Designing a minibinder against an Actinomycetes nucleoside deaminase

The target is a nucleoside deaminase from Actinomycetes, possibly just one domain of the protein. The site combines a helix face with neighbouring strands and loops, offering both hydrophobic and acidic side chains.

Target sequence: MRDEPQWPNDDAMMQIAIEEAQTGFGQGGIPVGAVLATPTALLGAGHNERVQRGDPTAHGEMSCLRAAGSRSSYAGTTLYTTLSPCPMCSGAIVLFQIPRVIIAERVTYTGDVDFLRGHGVDVDVRADERCVALMSEFQRRSPQLWSDDIGGR

Starting binder, 71 residues: SRRERENNERLIELMRLLRRLKPAGGEEADRIYRERLPTIGEAGANPAAFEPLRRELAEAAERAEREARRQ

Backbone model:
Amino acid sequence: MRDEPQWPNDDAMMQIAIEEAQTGFGQGGIPVGAVLATPTALLGAGHNERVQRGDPTAHGEMSCLRAAGSRSSYAGTTLYTTLSPCPMCSGAIVLFQIPRVIIAERVTYTGDVDFLRGHGVDVDVRADERCVALMSEFQRRSPQLWSDDIGGR
Amino acid sequence: SRRERENNERLIELMRLLRRLKPAGGEEADRIYRERLPTIGEAGANPAAFEPLRRELAEAAERAEREARRQ
């Protein structure tokens, strides 16, 4: 039997992250969403805002952390993200000692799962077909925007 | 459980409403989430708090959308 938090539920938090990604995509942006939560609180949510803000650092995970505000501790948190995090976001996860990350997919972008695990982060990687389809459509429509967001080719 | 499922469904609905009132990007968007996410978390788990908050957010979202159409 899997020992999951009673509230918030991991699946519900990922659903929120997916809906963030969908909202961002509808605004013309990159469809990556994220949520930060504890077993008792919803702390942050957001999506990639590179296009919306003109800000290359505004990845979904970073937008989520910004919405969560300044905090003295991230103990007990889980970060939910629709896509495996890039080196920048992975660095933030490690820097803030976020102990647990759930990643919807790493098919369309491999990301830094080994780096996170090597720093003691508990990483669960899923194969969420909705997230794969969403990112695949985006990459097909906007390959240059995607290339720019991951540091070029 | 059924109760856990219902709590999480309420949370998802409130987040859908909040996203409708959040402007695309910027400091105002960040502030709205920072202010509202704790309240949404509480109301998701509390049916008595849910309905008043749902109405408040729905009305605010409709007002924001009406204002955006004028601009």

In the starting model, the binder's first helix lay along target W7, I16, E19 and E20, and its second helix reached target L42, G44 and A67. All structures here were computed, and so was every verdict on whether a mutation helped, hurt or left binding alone. Each design was made from the current lead and compared with it. Mutations always refer to the binder.

1. M15N replaced a first-helix methionine that lay against target I16 and L42. The design ranked far worse than the start. The asparagine kept only I16, the pose shifted, and binder E4 and I12 lost contacts. A short polar amide is probably a poor cover for this hydrophobic patch.

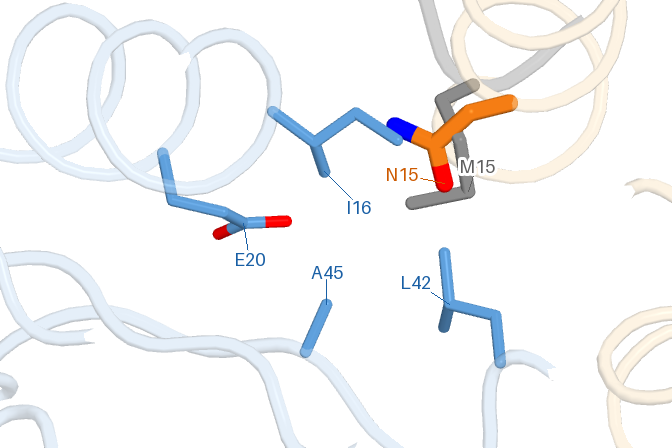
M15N with target I16, E20, L42 and A45; in the close-ups the old side chain is gray, the new one orange and the target's residues blue. Dashes in these pictures mark polar contacts in a single prediction; the description keeps to bonds found in a majority of the models.

2. G26F changed a loop glycine whose backbone hydrogen-bonded to target R53. Predicted binding was much weaker. The ring met target Q52 and R53, but the hydrogen bond disappeared, as did contacts made by binder L11, I12 and M15. The loop may need glycine's flexibility or small size.

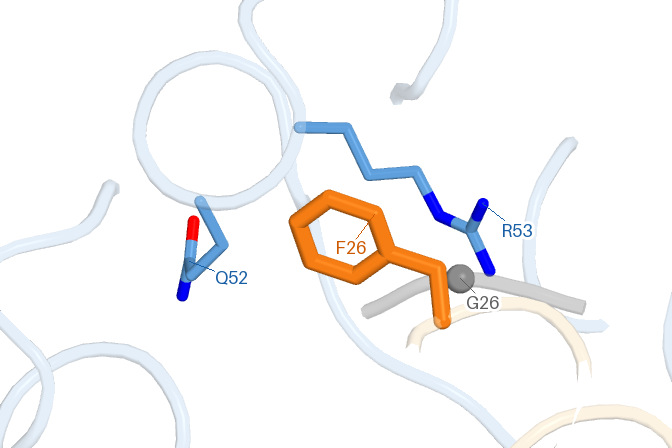
G26F with target Q52 and R53.

3. L11Y came together with D30L. In the first helix, L11 had touched target W7, M13 and I16; in the second, D30 had formed a salt bridge with target R53, touched R66 and sat near the like-charged E49. The pair scored far below the lead, and the binder could not be placed reliably. Crowding by tyrosine or loss of the salt bridge could be responsible.

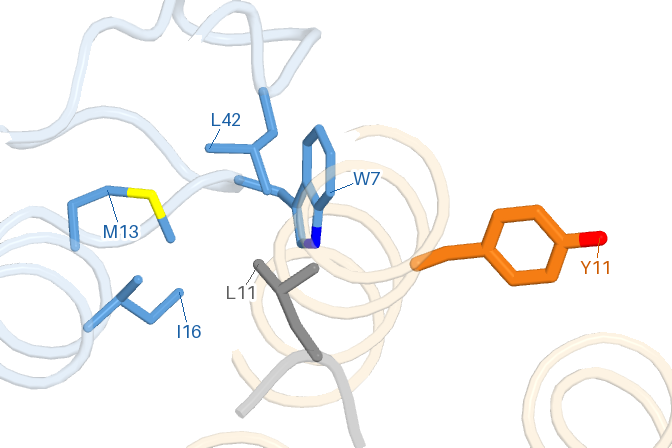
L11Y, with the variant laid onto the earlier pose, beside target W7, M13, I16 and L42.

4. L11Y was next paired with R34G, removing a second-helix arginine that hydrogen-bonded to the backbone of target R66 and touched G69. This design also ranked far lower, with no dependable pose. The shared tyrosine is a suspect, but glycine can destabilize a helix, so neither mutation can be singled out.

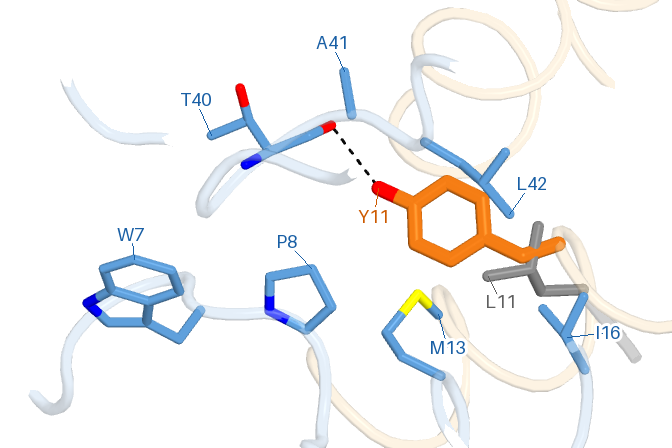
L11Y with target W7, P8, M13, I16 and L42.

5. N8T and G44A changed one residue in each of the first two helices. Binder N8 had rested against target W7, N9 and A12, while binder G44 had no consistent contact. The design ranked better and became the current lead. In a shifted pose, the threonine only grazed target W7, A12 and Q15, and the alanine grazed W7. Binder L11 gained target P8, binder I12 gained target E19, and the backbone of binder G41 hydrogen-bonded to target W7, though a few other contacts were lost. Alanine may have steadied the helix, or threonine allowed better seating; the credit belongs to the pair.

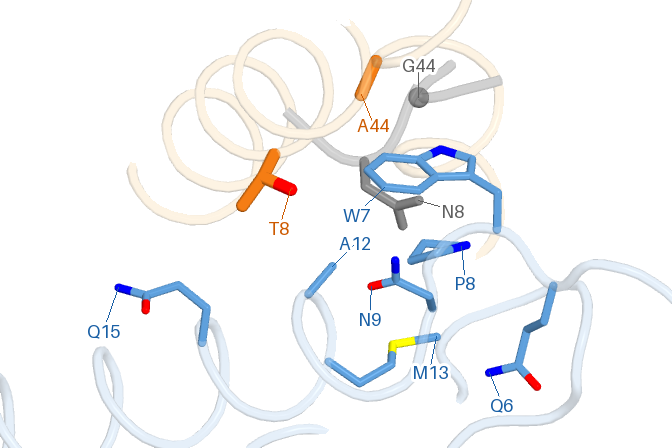
N8T and G44A with target W7, N9, A12 and Q15.

6. A61V altered a third-helix residue that had no lasting contact with the target. It scored level with the lead and was not kept. The valine also stayed clear of the target, which probably explains the tolerance, although binder R19 added a contact with target E20.

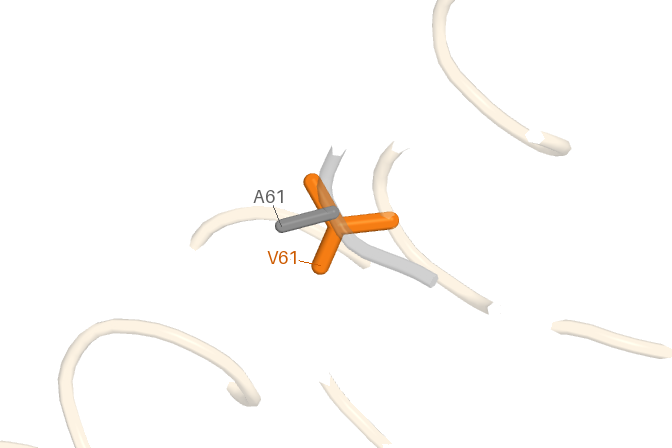
A61V, with no target residue near enough to be drawn.

7. R19F swapped out a first-helix arginine that formed a salt bridge with target E20 and touched T23. Predicted binding became far weaker, and the model settled on no trustworthy arrangement. The likely problem is that an uncharged ring cannot pair with this acidic stretch of the target's helix.

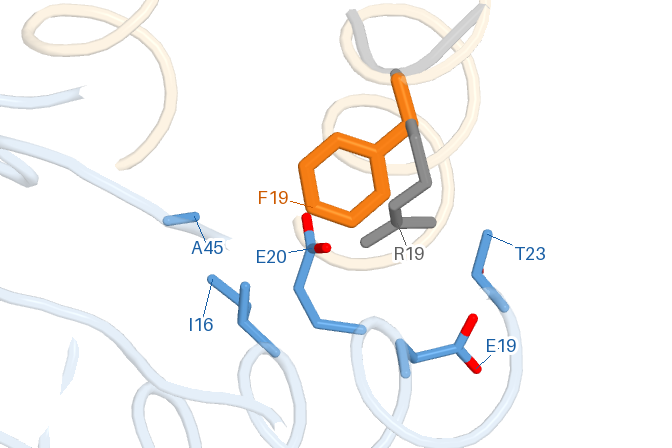
R19F, with the variant laid onto the earlier pose, beside target E19, E20 and T23.

8. N7Q lengthened a first-helix side chain that leaned on target W7 by one methylene. The design ranked lower than the lead. Glutamine still touched W7, so the contacts do not explain the drop.

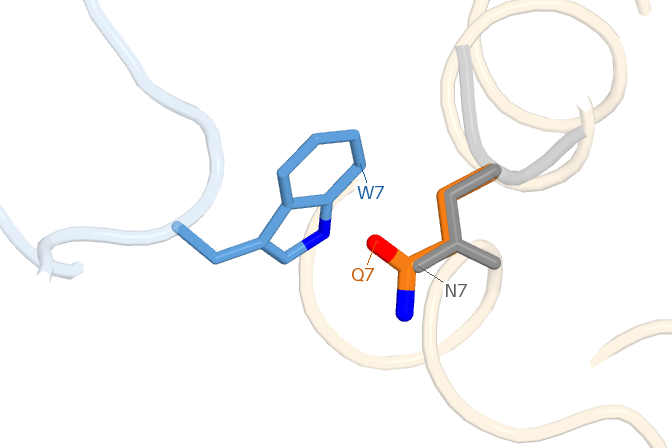
N7Q with target W7.

9. L37I changed a second-helix leucine that sat against target L42 and G44. This one scored above the lead and replaced it, carrying N8T and G44A along. Isoleucine kept both contacts and added target L43. Elsewhere, binder T8, M15 and R16 gained contacts with target Q15, A45 and E19, respectively. Branching nearer the backbone seems to fit this strand better while keeping the same hydrophobic bulk.

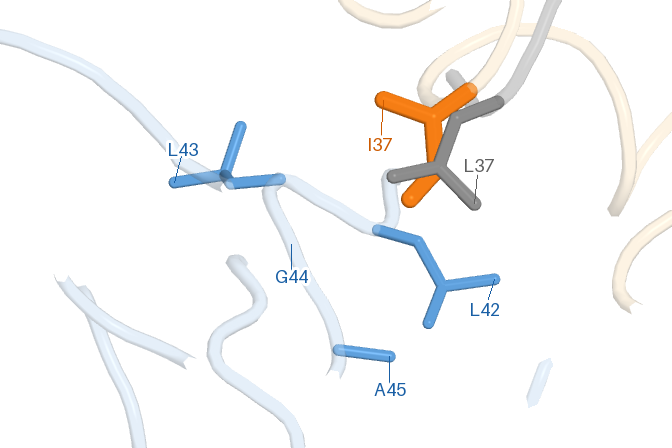
L37I with target L42, L43, G44 and A45.

10. G41I added a branched side chain to the second helix, where the glycine backbone hydrogen-bonded to target W7. It ranked worse. Isoleucine reached target W7, P8, A41 and L42, but that hydrogen bond was lost. Binder E4, L11 and M15 lost their contacts with target N9, P8 and A45, while others formed, including a hydrogen bond from binder T8 to target W7. The added bulk apparently rearranged the interface without improving it.

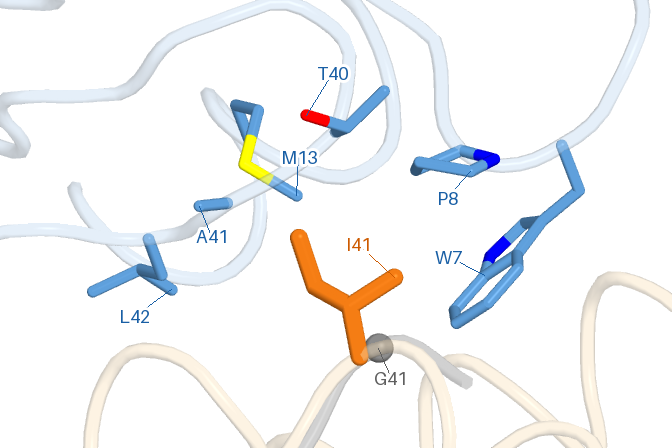
G41I with target W7, P8, A41 and L42.

11. T8N restored the original asparagine, and I40V shortened a second-helix isoleucine. The old residues had touched target Q15 and L42, respectively. Together the mutations scored far below the lead and left the binding pose uncertain. Either contact might have mattered, and this design could not separate them.

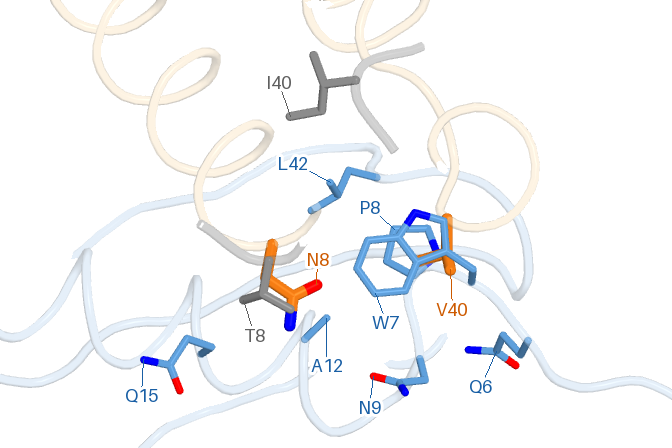
I40V and T8N, with the variant laid onto the earlier pose, beside target W7, A12, Q15 and L42.

12. I40V was then combined with A48E, pairing the change next to target L42 with one at a third-helix alanine that had no regular target contact. Predicted binding was again much weaker, with no reliable placement. Suspicion fell on the shared valine, though the added negative charge could also have contributed.

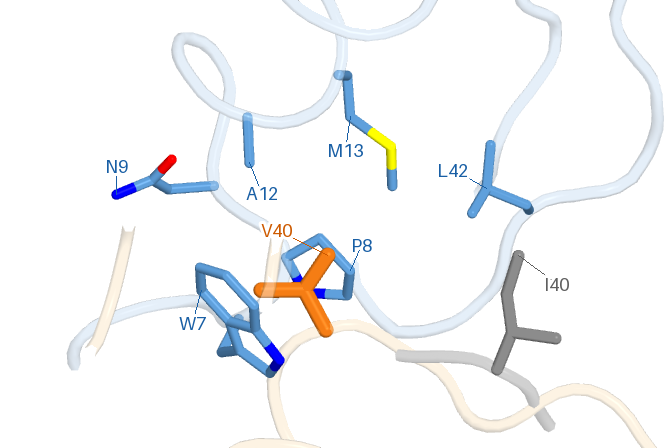
I40V, with the variant laid onto the earlier pose, beside target W7, P8, M13 and L42.

13. M15F put an aromatic ring in place of the methionine, which now touched target I16 and A45. The design ranked far lower. Phenylalanine kept both contacts and added target E20, but binder E4, T8 and L11 lost target N9, Q15 and P8. Taken with M15N, this suggests that the position needs a side chain that is both hydrophobic and flexible.

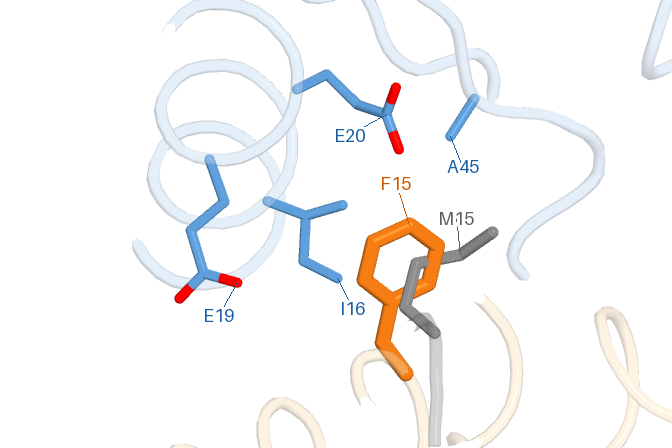
M15F with target I16, E19, E20 and A45.

14. I40V and G41I were combined, changing the neighbours that touched target L42 and hydrogen-bonded to target W7, respectively. The design ranked about the same as the lead, which stayed in place. Valine retained L42, isoleucine met target W7, P8, A41 and L42 without the backbone hydrogen bond, and binder L11 also reached L42. Since G41I alone had ranked worse, trimming position 40 may have helped accommodate the larger neighbour.

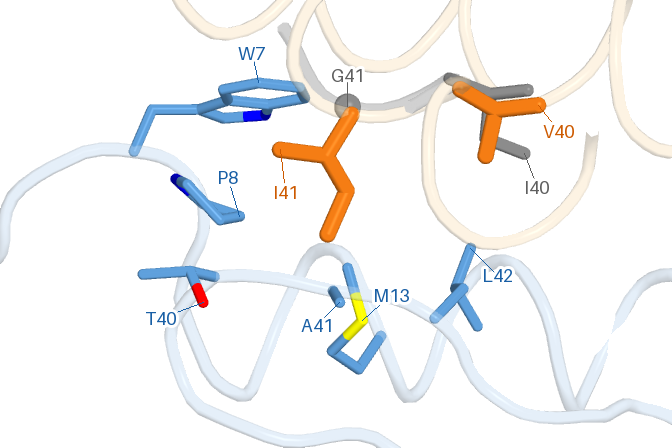
G41I and I40V with target W7, P8, A41 and L42.

15. I37G removed the side chain lying across target L42, L43 and G44. It scored far below the lead, and no convincing pose emerged. Leucine and isoleucine had both covered this strand, whereas glycine probably left it bare and may also have loosened the binder's helix.

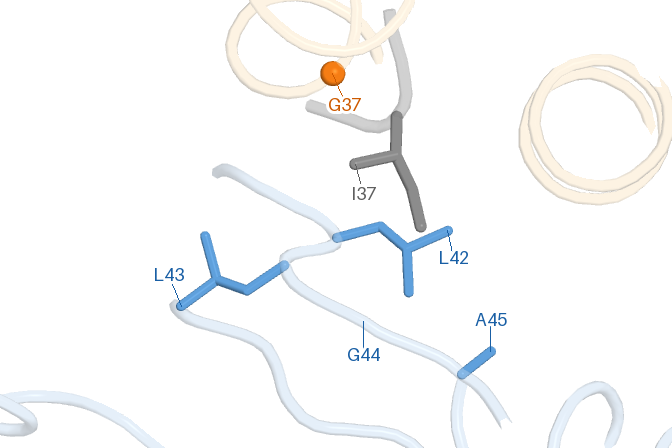
I37G with target L42, L43, G44 and A45.

16. I40V was made alone, taking one carbon from the side chain that touched target L42. The design ranked far worse and could not be positioned with confidence. Valine was therefore enough to account for the drops in designs 11 and 12, leaving the effects of T8N and A48E unknown. It may leave a gap over L42 that the neighbouring isoleucine filled in design 14.

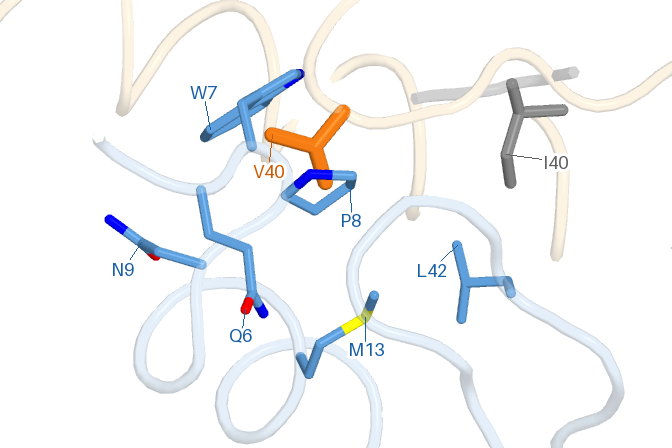
I40V, with the variant laid onto the earlier pose, beside target W7, P8, M13 and L42.

17. G41A added just a methyl group to the glycine that hydrogen-bonded to target W7. Predicted binding was weaker. Alanine only brushed target W7 and L42, the hydrogen bond was lost, and the pose shifted, costing binder E4, T8 and L11 contacts while others formed. With isoleucine at position 40, there seems to be little room for a side chain here.

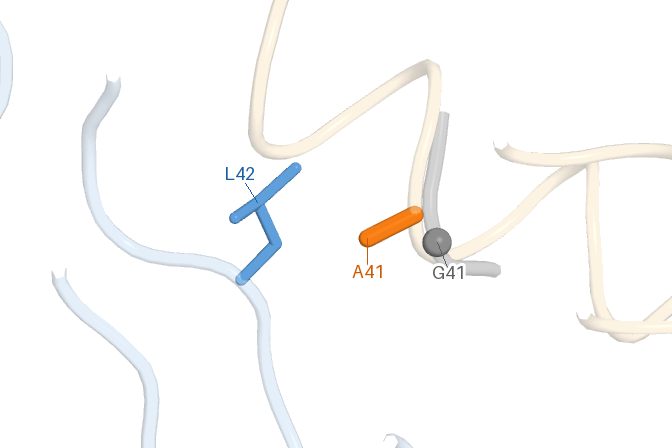
G41A, with the old binder laid onto the new pose, beside target L42.

18. L11Q and P38L changed a leucine that touched target P8 and I16, and a second-helix proline that lightly contacted target T40, A41 and L42. The pair ranked far lower, with no credible pose. A polar amide may suit the hydrophobic patch poorly, or losing proline may have reshaped the helix; neither was tested alone.

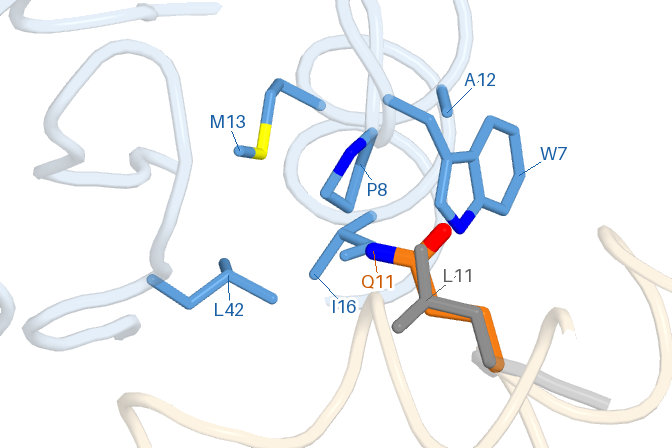
L11Q, with the variant laid onto the earlier pose, beside target W7, P8, I16 and L42.

The best overall was design 9, carrying N8T, L37I and G44A. It ranked far better than the start, and its interface was predicted with confidence.

Final binder: SRRERENTERLIELMRLLRRLKPAGGEEADRIYRERIPTIGEAAANPAAFEPLRRELAEAAERAEREARRQ

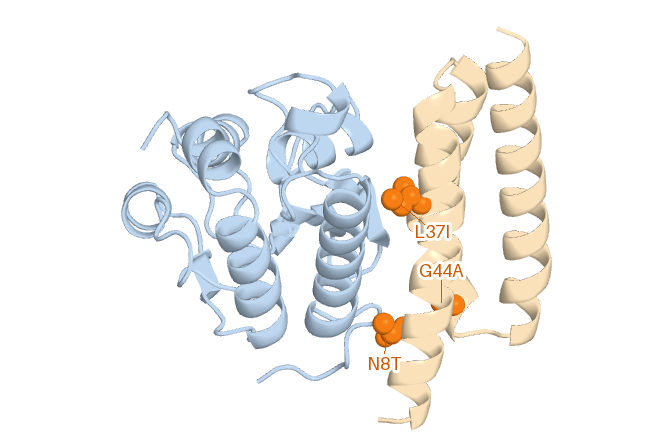
The whole final complex, with the target pale blue, the binder pale orange and the side chains that differ from the start as orange spheres.

For this target, the predictions favor closely fitted aliphatic side chains over the hydrophobic surface. That means isoleucine at binder position 37 across target L42, L43 and G44, isoleucine at 40 against target L42, and methionine at 15 against target I16 and A45. Leucine at 11 covers target P8 and I16, although it was only ever changed alongside other mutations.

Around target W7, they favor glycine at binder position 41, with its backbone hydrogen bond, and asparagine over glutamine at 7. Threonine at 8 and alanine at 44 are supported as a pair. The acidic target residues E19 and E20 appear to want positive partners, supplied by binder R16 and R19, of which only R19 was tested.

The predictions argue against phenylalanine at binder positions 15, 19 or 26, asparagine at 15, and glycine at 37. They also disfavor shrinking 40 or enlarging 41 alone, while valine and isoleucine there together only matched the lead.